Nanobody design against an Actinoplanes peptidase inhibitor of family I36

The nanobody covered a surface of loops and neighbouring strands, rich in tryptophan and tyrosine, on a family I36 peptidase inhibitor from Actinoplanes sp. All structures and binding effects described here were computed, and none was measured.

Target sequence: MVAALLAGVAGVAGPAQAGVGKPPGPRPPASASAAELTAKAIGDCPREYACLWYWTYYEGTRWQGKNWNPYLPGTIKNLSESSFNNGVNCTVHWYDGEWYGSYLFSQARGVGYPNLYDLGYANRIESMNWC

Starting nanobody sequence: QVQLVETGGGSVQAGDSLTLSCAASERISNFYVMGWYRQVPGKEREPVAALLIETGKINYADSVEGRFTISRDNAKNTMYLRMSSLKPEDTAVYYCAARLRLGGRRTELYWGQGTQVTVSS

Folding the sequences together gives this model.
């Protein structure tokens, strides 16, 4: 059916809308050390999960994934500014695009990125897999 | 222009089995990833299963692991989702999805029109 094909093509797969209309996040605490930020991420991100946060420095709405995810929910898709891998054995791979569209970066277990703007990846992540 | 066509949906009773097919207009080896997601009206889409073509690695959603099996027949350019021990909670429209390799690291996402699966208690 032609109408069904047009509806499928007109779906959510358009260009990323990362950061558009997103208010600025809270300012990080002036005194937070790297060790304090890491402790916050470890404490907030459950063991065996990779986590994404809406704001930098592990602040705001947190998403967590214990398994692969070819489709992040709208609450965090293209809306993450920090990430942490609290997994057991595997590196997480983050992508710009559903179903592993465009590879962005990999993040070893125990590694956190409190400010994805520093790497050019803020508000771009749409899917992930492991190893 | 790639086409993906789902067939095999229908109405069954809880505990029954059903196999979905996704026929592609391209050779399976031309895809990076193929898989299935499902959607209940008014809810977000939910991934079901994915197959990485080069490595053969398969991932299942927790809710279907042990009950659903993804497979392929390269000669027929077709991917399958064999669903056993079906529950009313499996009722949804099932879509196949695939990323075609375009050269280099670029891919393009395609999905089919969907097929309804209804599981009655």
């Amino acid at each position: 059916m032609v109408a069904a094909l047009l509806a499928g093509v007109a779906g959510v797969a358009g260009p990323a809308q990362a950061g558009v209309g997103k208010p600025p996040g809270p300012r990080p605490p002036a005194s937070a050390s790297a060790a304090e930020l890491t402790a916050k991420a470890i404490g907030d991100c459950p063991r065996e999960y990779a986590c994404l946060w809406y704001w930098t420095y592990y602040e705001g709405t947190r998403w967590q994934g214990k398994n692969w995810n070819p489709y992040l929910p709208g609450t965090i898709k293209n809306l993450s500014e920090s990430s942490f891998n609290n997994g057991v054995n595997c590196t997480v791979h983050w992508y710009d695009g559903e179903w592993y569209g465009s590879y962005l970066f990999s993040q070893a277990r125990g590694v956190g990125y409190p400010n994805l703007y520093d790497l050019g990846y803020a508000n771009r992540i749409e899917s992930m897999n492991w190893c | 222009q790639v086409q993906l066509v789902e067939t095999g949906g229908g109405s069954v009773q809880a505990g029954d089995s059903l196999t979905l097919s996704c026929a592609a207009s391209e050779r399976i080896s031309n895809f990076y990833v193929m898989g299935w997601y499902r959607q209940v009206p008014g809810k977000e889409r939910e991934p079901v299963a994915a197959l990485l073509i080069e490595t053969g690695k398969i991932n299942y959603a927790d809710s279907v692991e042990g009950r659903f099996t993804i497979s392929r027949d390269n000669a027929k350019n077709t991917m399958y989702l064999r669903m056993s021990s079906l529950k009313p909670e499996d009722t949804a429209v099932y879509y196949c999805a695939a990323r075609l390799r375009l050269g280099g690291r670029r891919t393009e996402l395609y999905w089919g029109q969907g097929t309804q699966v209804t599981v009655s208690s």

Numbering runs sequentially along each chain and follows no antibody scheme. Each step was made from, and compared with, the best design so far, called the incumbent.

Step 1 made the binder changes N59V in CDR2 and L109V in CDR3. N59 had rested against target W68, and L109 against target W99. Predicted affinity was far lower, and the variant could not be placed reliably on the target. The shorter valine may have lost the leucine's reach to W99, though either change could have been responsible.

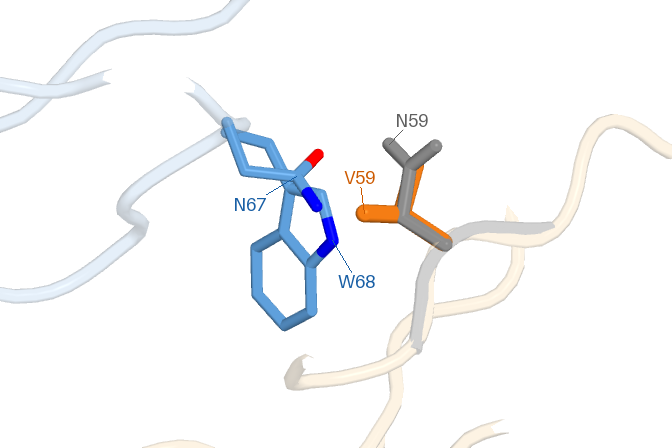
Binder N59V, overlaid on the earlier pose near target N67 and W68, with the old side chain gray, the new one orange and target residues blue. These views use one predicted model apiece and draw its polar contacts as dashes; the discussion ignores those that don't recur across predictions.

Step 2 combined N59D, at the same contact with target W68, with R99S in CDR3. Binder R99 had hydrogen-bonded to the backbone of target E98 and W99 and lain against W99 and G101. The variant was a much poorer predicted binder, with no dependable pose. Serine probably could not span the distance to that backbone, and aspartate may have been unwelcome beside an aromatic ring.

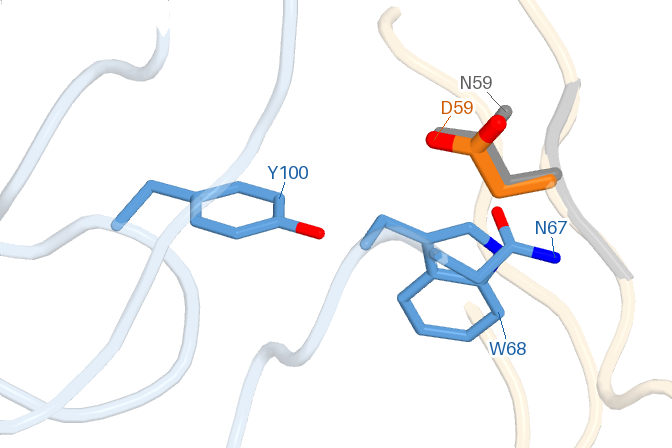
Binder N59D, overlaid on the earlier pose near target N67, W68 and Y100.

Step 3 introduced G35P in CDR1 and R99P. Binder G35 had only grazed target W99, while R99 held the backbone of that target loop. Predicted affinity fell sharply, and no clear binding arrangement emerged. Proline has none of arginine's hydrogen-bond donors, and its ring may also have strained the nanobody's backbone at either site.

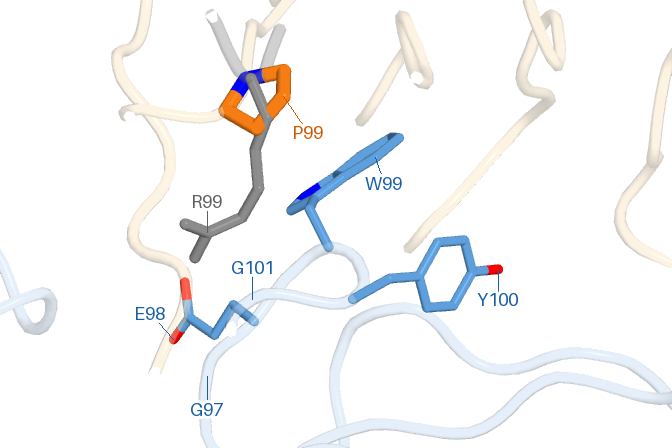
Binder R99P, overlaid on the earlier pose beside the target loop from G97 to G101.

Step 4 paired A50F, at a CDR2 residue in light contact with target W99, with R99W, again replacing the arginine bonded to the target's backbone. This was a far poorer predicted binder, so the starting design remained the incumbent. The pose was uncertain, but the large rings may have crowded the target loop while giving up the arginine's bonds.

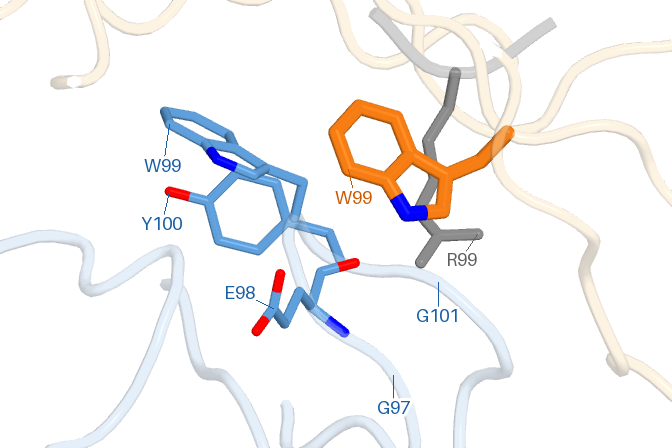
Binder R99W beside target residues G97 to G101.

Step 5 made Y32I in CDR1 and N59L. Binder Y32 had packed against target Y100, and N59 against target W68. Predicted affinity was far higher, and the variant became the incumbent. L59 kept the contact with W68, while I32 only brushed target Y100 and G101.

The pose also shifted. Binder Y37 met target Y71, the backbone of binder E46 hydrogen-bonded to that tyrosine, and binder T107 bonded to the backbone of target G101. In exchange, binder V33 left target Y100, binder E44 lost its bond to the backbone of target G74, and binder R99 stopped packing against target W99. Leucine plausibly suited the tryptophan's nonpolar face better than asparagine had, but its effect could not be separated from that of Y32I.

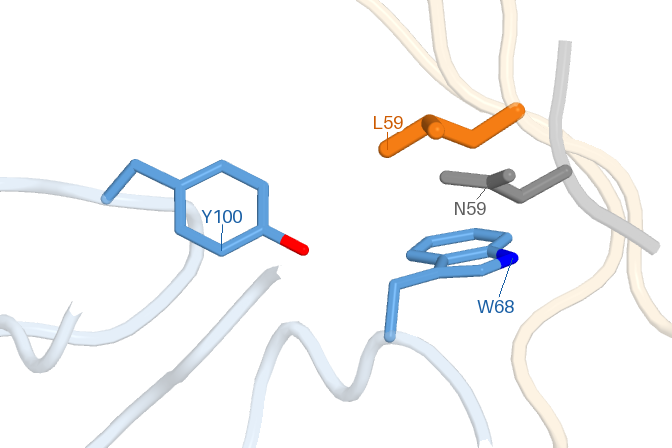
Binder N59L with target W68 and Y100.

Step 6 tried L59A and L109E, replacing binder leucines that lay against target W68 and W99, respectively. Predicted affinity was much lower, and the complex had no reliable pose. Alanine offers little surface to a ring and glutamate brings a charge that is costly to bury, so both tryptophans probably lost useful cover.

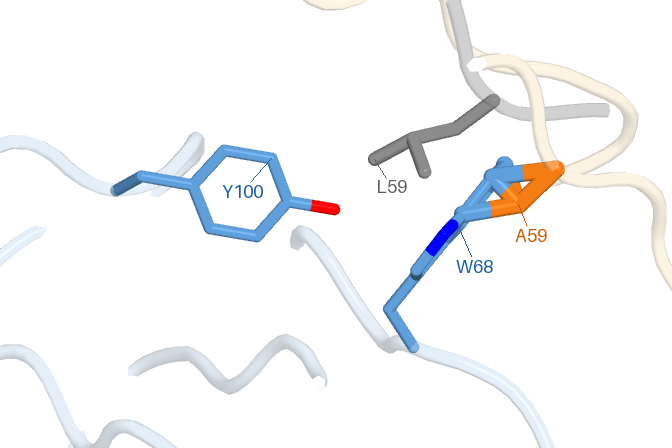
Binder L59A with target W68 and Y100.

Step 7 made G35R and L109I around target W99, which binder G35 had skimmed and L109 had pressed against. The result was a far poorer predicted binder that could not be positioned with confidence. There may have been no room for arginine in place of glycine, although isoleucine's different branching could also have mattered.

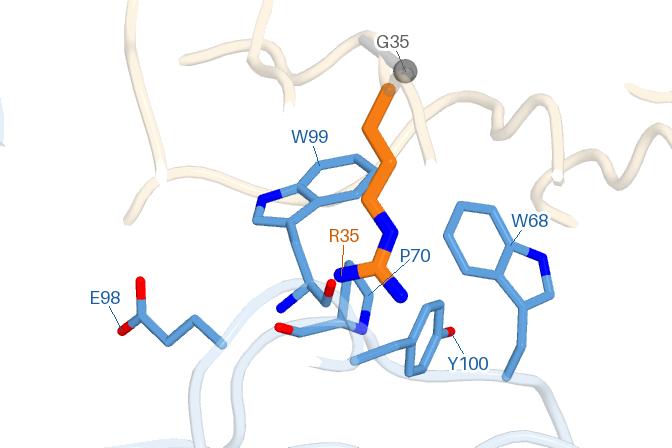
Binder G35R, overlaid on the earlier pose near target W68, P70 and E98 to Y100.

Step 8 brought R99K and T107E into CDR3. Binder R99 had bonded to the backbone of target E98 and W99 and touched G101, whose backbone was bonded to binder T107. Predicted affinity dropped steeply, leaving no trustworthy pose. Lysine kept the positive charge but lacked arginine's broad, flat set of donors, and glutamate could not supply threonine's hydroxyl. Either loss might have loosened the hold on the loop.

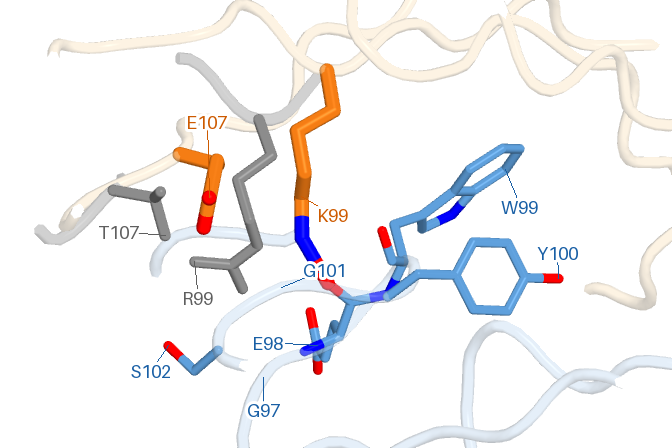
Binder R99K and T107E beside target residues G97 to S102.

Step 9 made L52I in CDR2 and E108Y in CDR3. Binder L52 had leaned on target Y100, whereas E108 had no consistent target contact. Predicted affinity was lower, and the incumbent stayed. I52 still met Y100, but binder T107 lost its bond to the backbone of target G101, perhaps because the tyrosine next door altered CDR3.

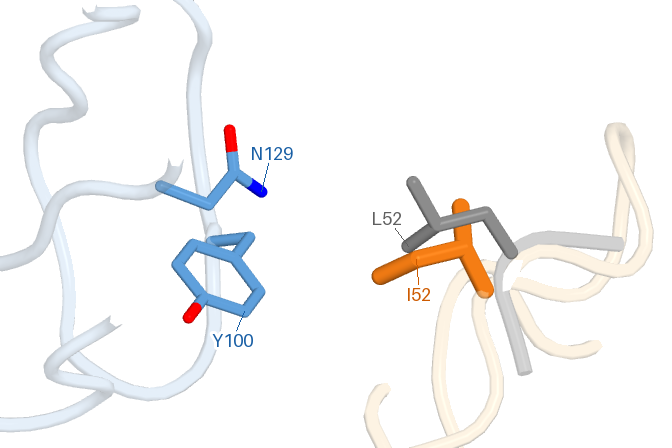
Binder L52I with target Y100 and N129.

Step 10 placed asparagine at two binder sites through I32N and L59N. I32 had lightly touched target Y100 and G101, and L59 had covered part of target W68. The variant was a much poorer predicted binder with an unresolved pose. Restoring the original N59 may have weakened the packing on W68, though the polar residue at position 32 could have shared the blame.

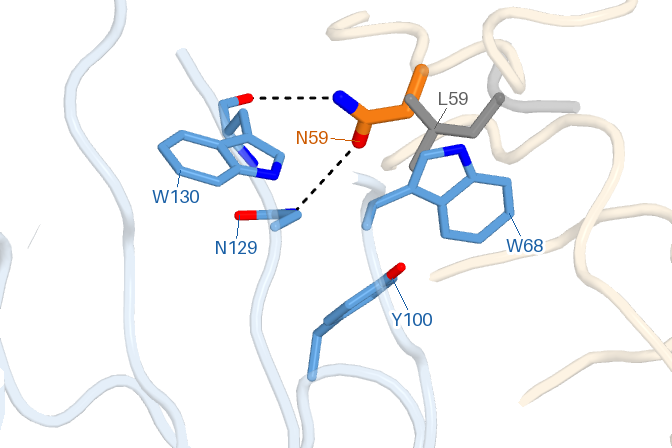
Binder L59N with target W68, Y100, N129 and W130.

Step 11 combined I32L and R99H. Binder I32 sat at the edge of target Y100 and G101, while R99 bonded to the backbone of target E98 and W99 and touched G101. Predicted affinity was far lower, and no convincing pose was found. Histidine is shorter than arginine and usually neutral, which made it the likelier cause, although I32L was not tested alone.

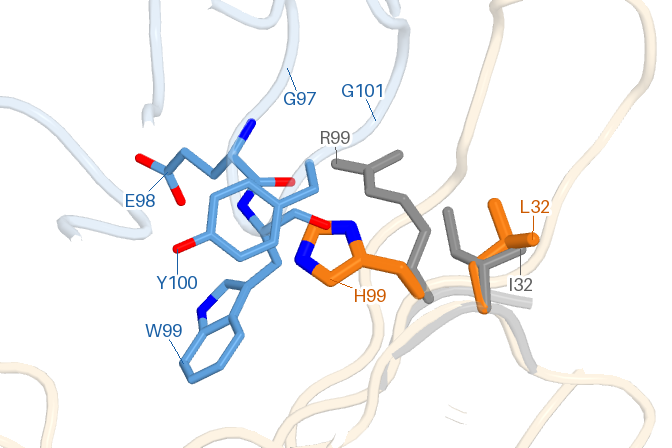
Binder R99H and I32L, overlaid on the earlier pose beside target residues G97 to G101.

Step 12 made V33T in CDR1 and A97I in CDR3, at binder residues that both lay against target W99. This was a better predicted binder, and both changes were carried forward. T33 kept its packing and added a hydrogen bond to the backbone of W99, while I97 also met the tryptophan. Threonine probably supplied a polar partner within a valine-like shape, and isoleucine may have filled more space beside the ring.

Elsewhere, binder A50 settled against target W99, binder L59 reached target Y100, and the backbone of binder R45 bonded to target Y71. A close approach between the positive charges of R45 and target K77 disappeared. Binder Y37 left Y71, however, and binder R99 lost its bond to the backbone of W99. The gain could not be assigned to either change alone.

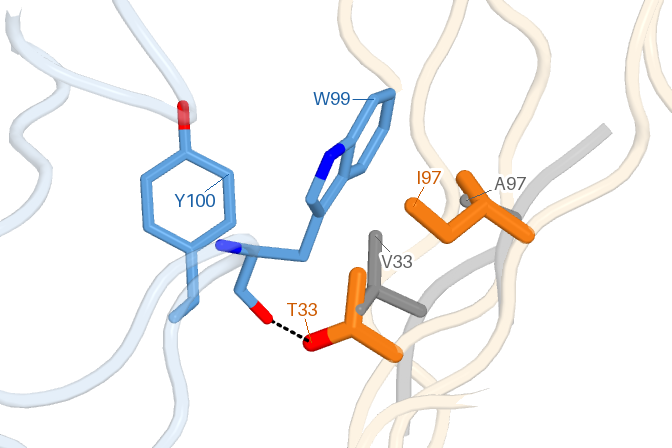
Binder V33T and A97I with target W99 and Y100.

Step 13 made N30S and M34I in CDR1, where neither binder residue had any lasting contact with the target. Predicted affinity was higher, and this variant became the incumbent. The new residues made no lasting contact either, so the contacts did not explain the gain. An effect on the shape of CDR1 was one possibility.

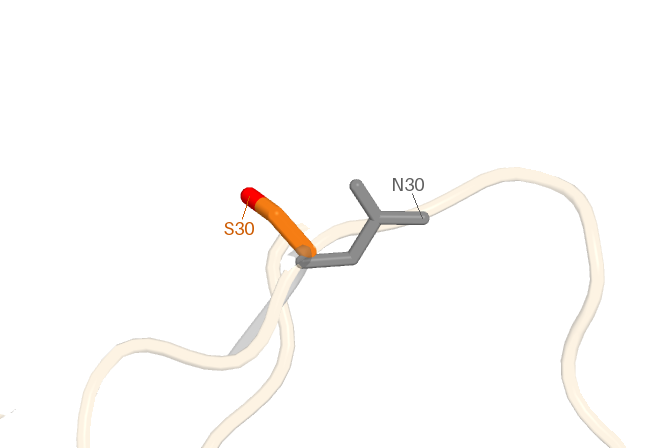
Binder N30S, with no target residue near enough to be drawn.

Step 14 tried I32Y and L52F. Binder I32 had brushed target Y100 and G101, and L52 had rested on Y100. The variant was a poorer predicted binder and was set aside. Y32 only grazed target Y95 and Y100, while F52 stayed on Y100. Binder T107 gained a bond to the backbone of target G101, but binder T33 lost its bond and packing with target W99, and binder L59 left Y100. The added rings may have displaced these neighbours.

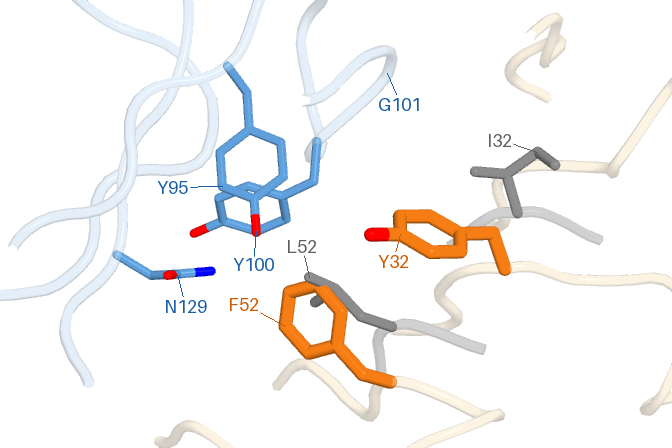
Binder L52F and I32Y with target Y95, Y100, G101 and N129.

Step 15 made K57I in CDR2 and R99T. Binder K57 had hydrogen-bonded to target N129 and the backbone of W130. Binder R99 had bonded to the backbone of target E98 and lain along G97 and G101. Predicted affinity was far lower. I57 had no stable target contact, T99 packed against target W99, and binder T107 came to rest on G101. The new packing apparently did not make up for the lost hydrogen bonds.

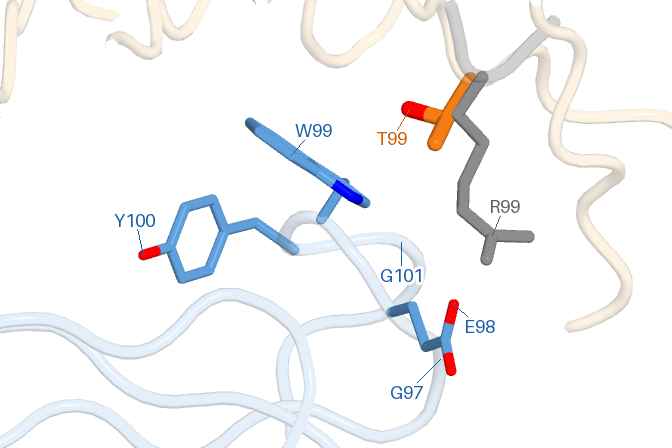
Binder R99T beside target residues G97 to G101.

The best design overall was the incumbent from step 13, carrying N30S, Y32I, V33T, M34I, N59L and A97I. It was a far better predicted binder than the start, and its interface was modelled with confidence.

Final nanobody sequence: QVQLVETGGGSVQAGDSLTLSCAASERISSFITIGWYRQVPGKEREPVAALLIETGKILYADSVEGRFTISRDNAKNTMYLRMSSLKPEDTAVYYCIARLRLGGRRTELYWGQGTQVTVSS

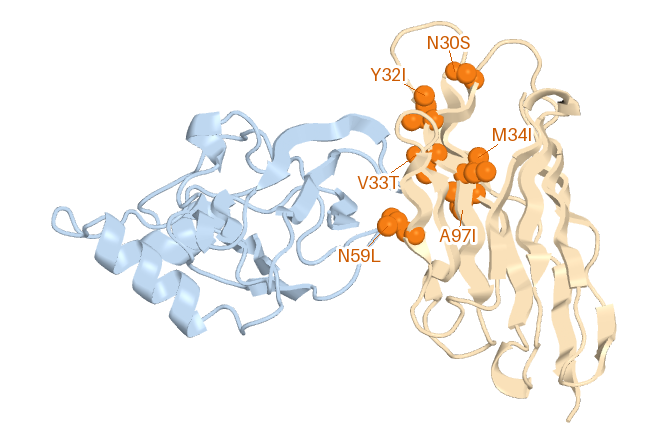
The whole final complex, with the target pale blue, the binder pale orange and the side chains that differ from the start as orange spheres.

The predictions favored mostly aliphatic packing around the target's aromatic loop residues. Target W99 was surrounded by binder T33, Y37, A50, I97 and L109, with the threonine also bonding to its backbone. Leucine at binder position 59 spanned target W68, Y100 and N129, and leucine at 52 covered Y100. The framework contributed too, though these positions were never varied: binder R45 and P47 met target Y71, P47 also touched target W68 and P70, and the backbone of binder Y60 bonded to W68.

The predictions also favored long hydrogen-bond donors, with binder R99 reaching the backbone of target E98 and binder K57 reaching target N129 and W130. Every variant that replaced binder R99, L109 or G35 had far lower predicted affinity, even when the replacement was conservative. Short or polar residues at binder position 59 and added rings at 32, 50 and 52 also appeared in poorer predicted binders. These are the substitutions to avoid first, with the caution that changes always came in pairs, so each preference for a single position remains an inference.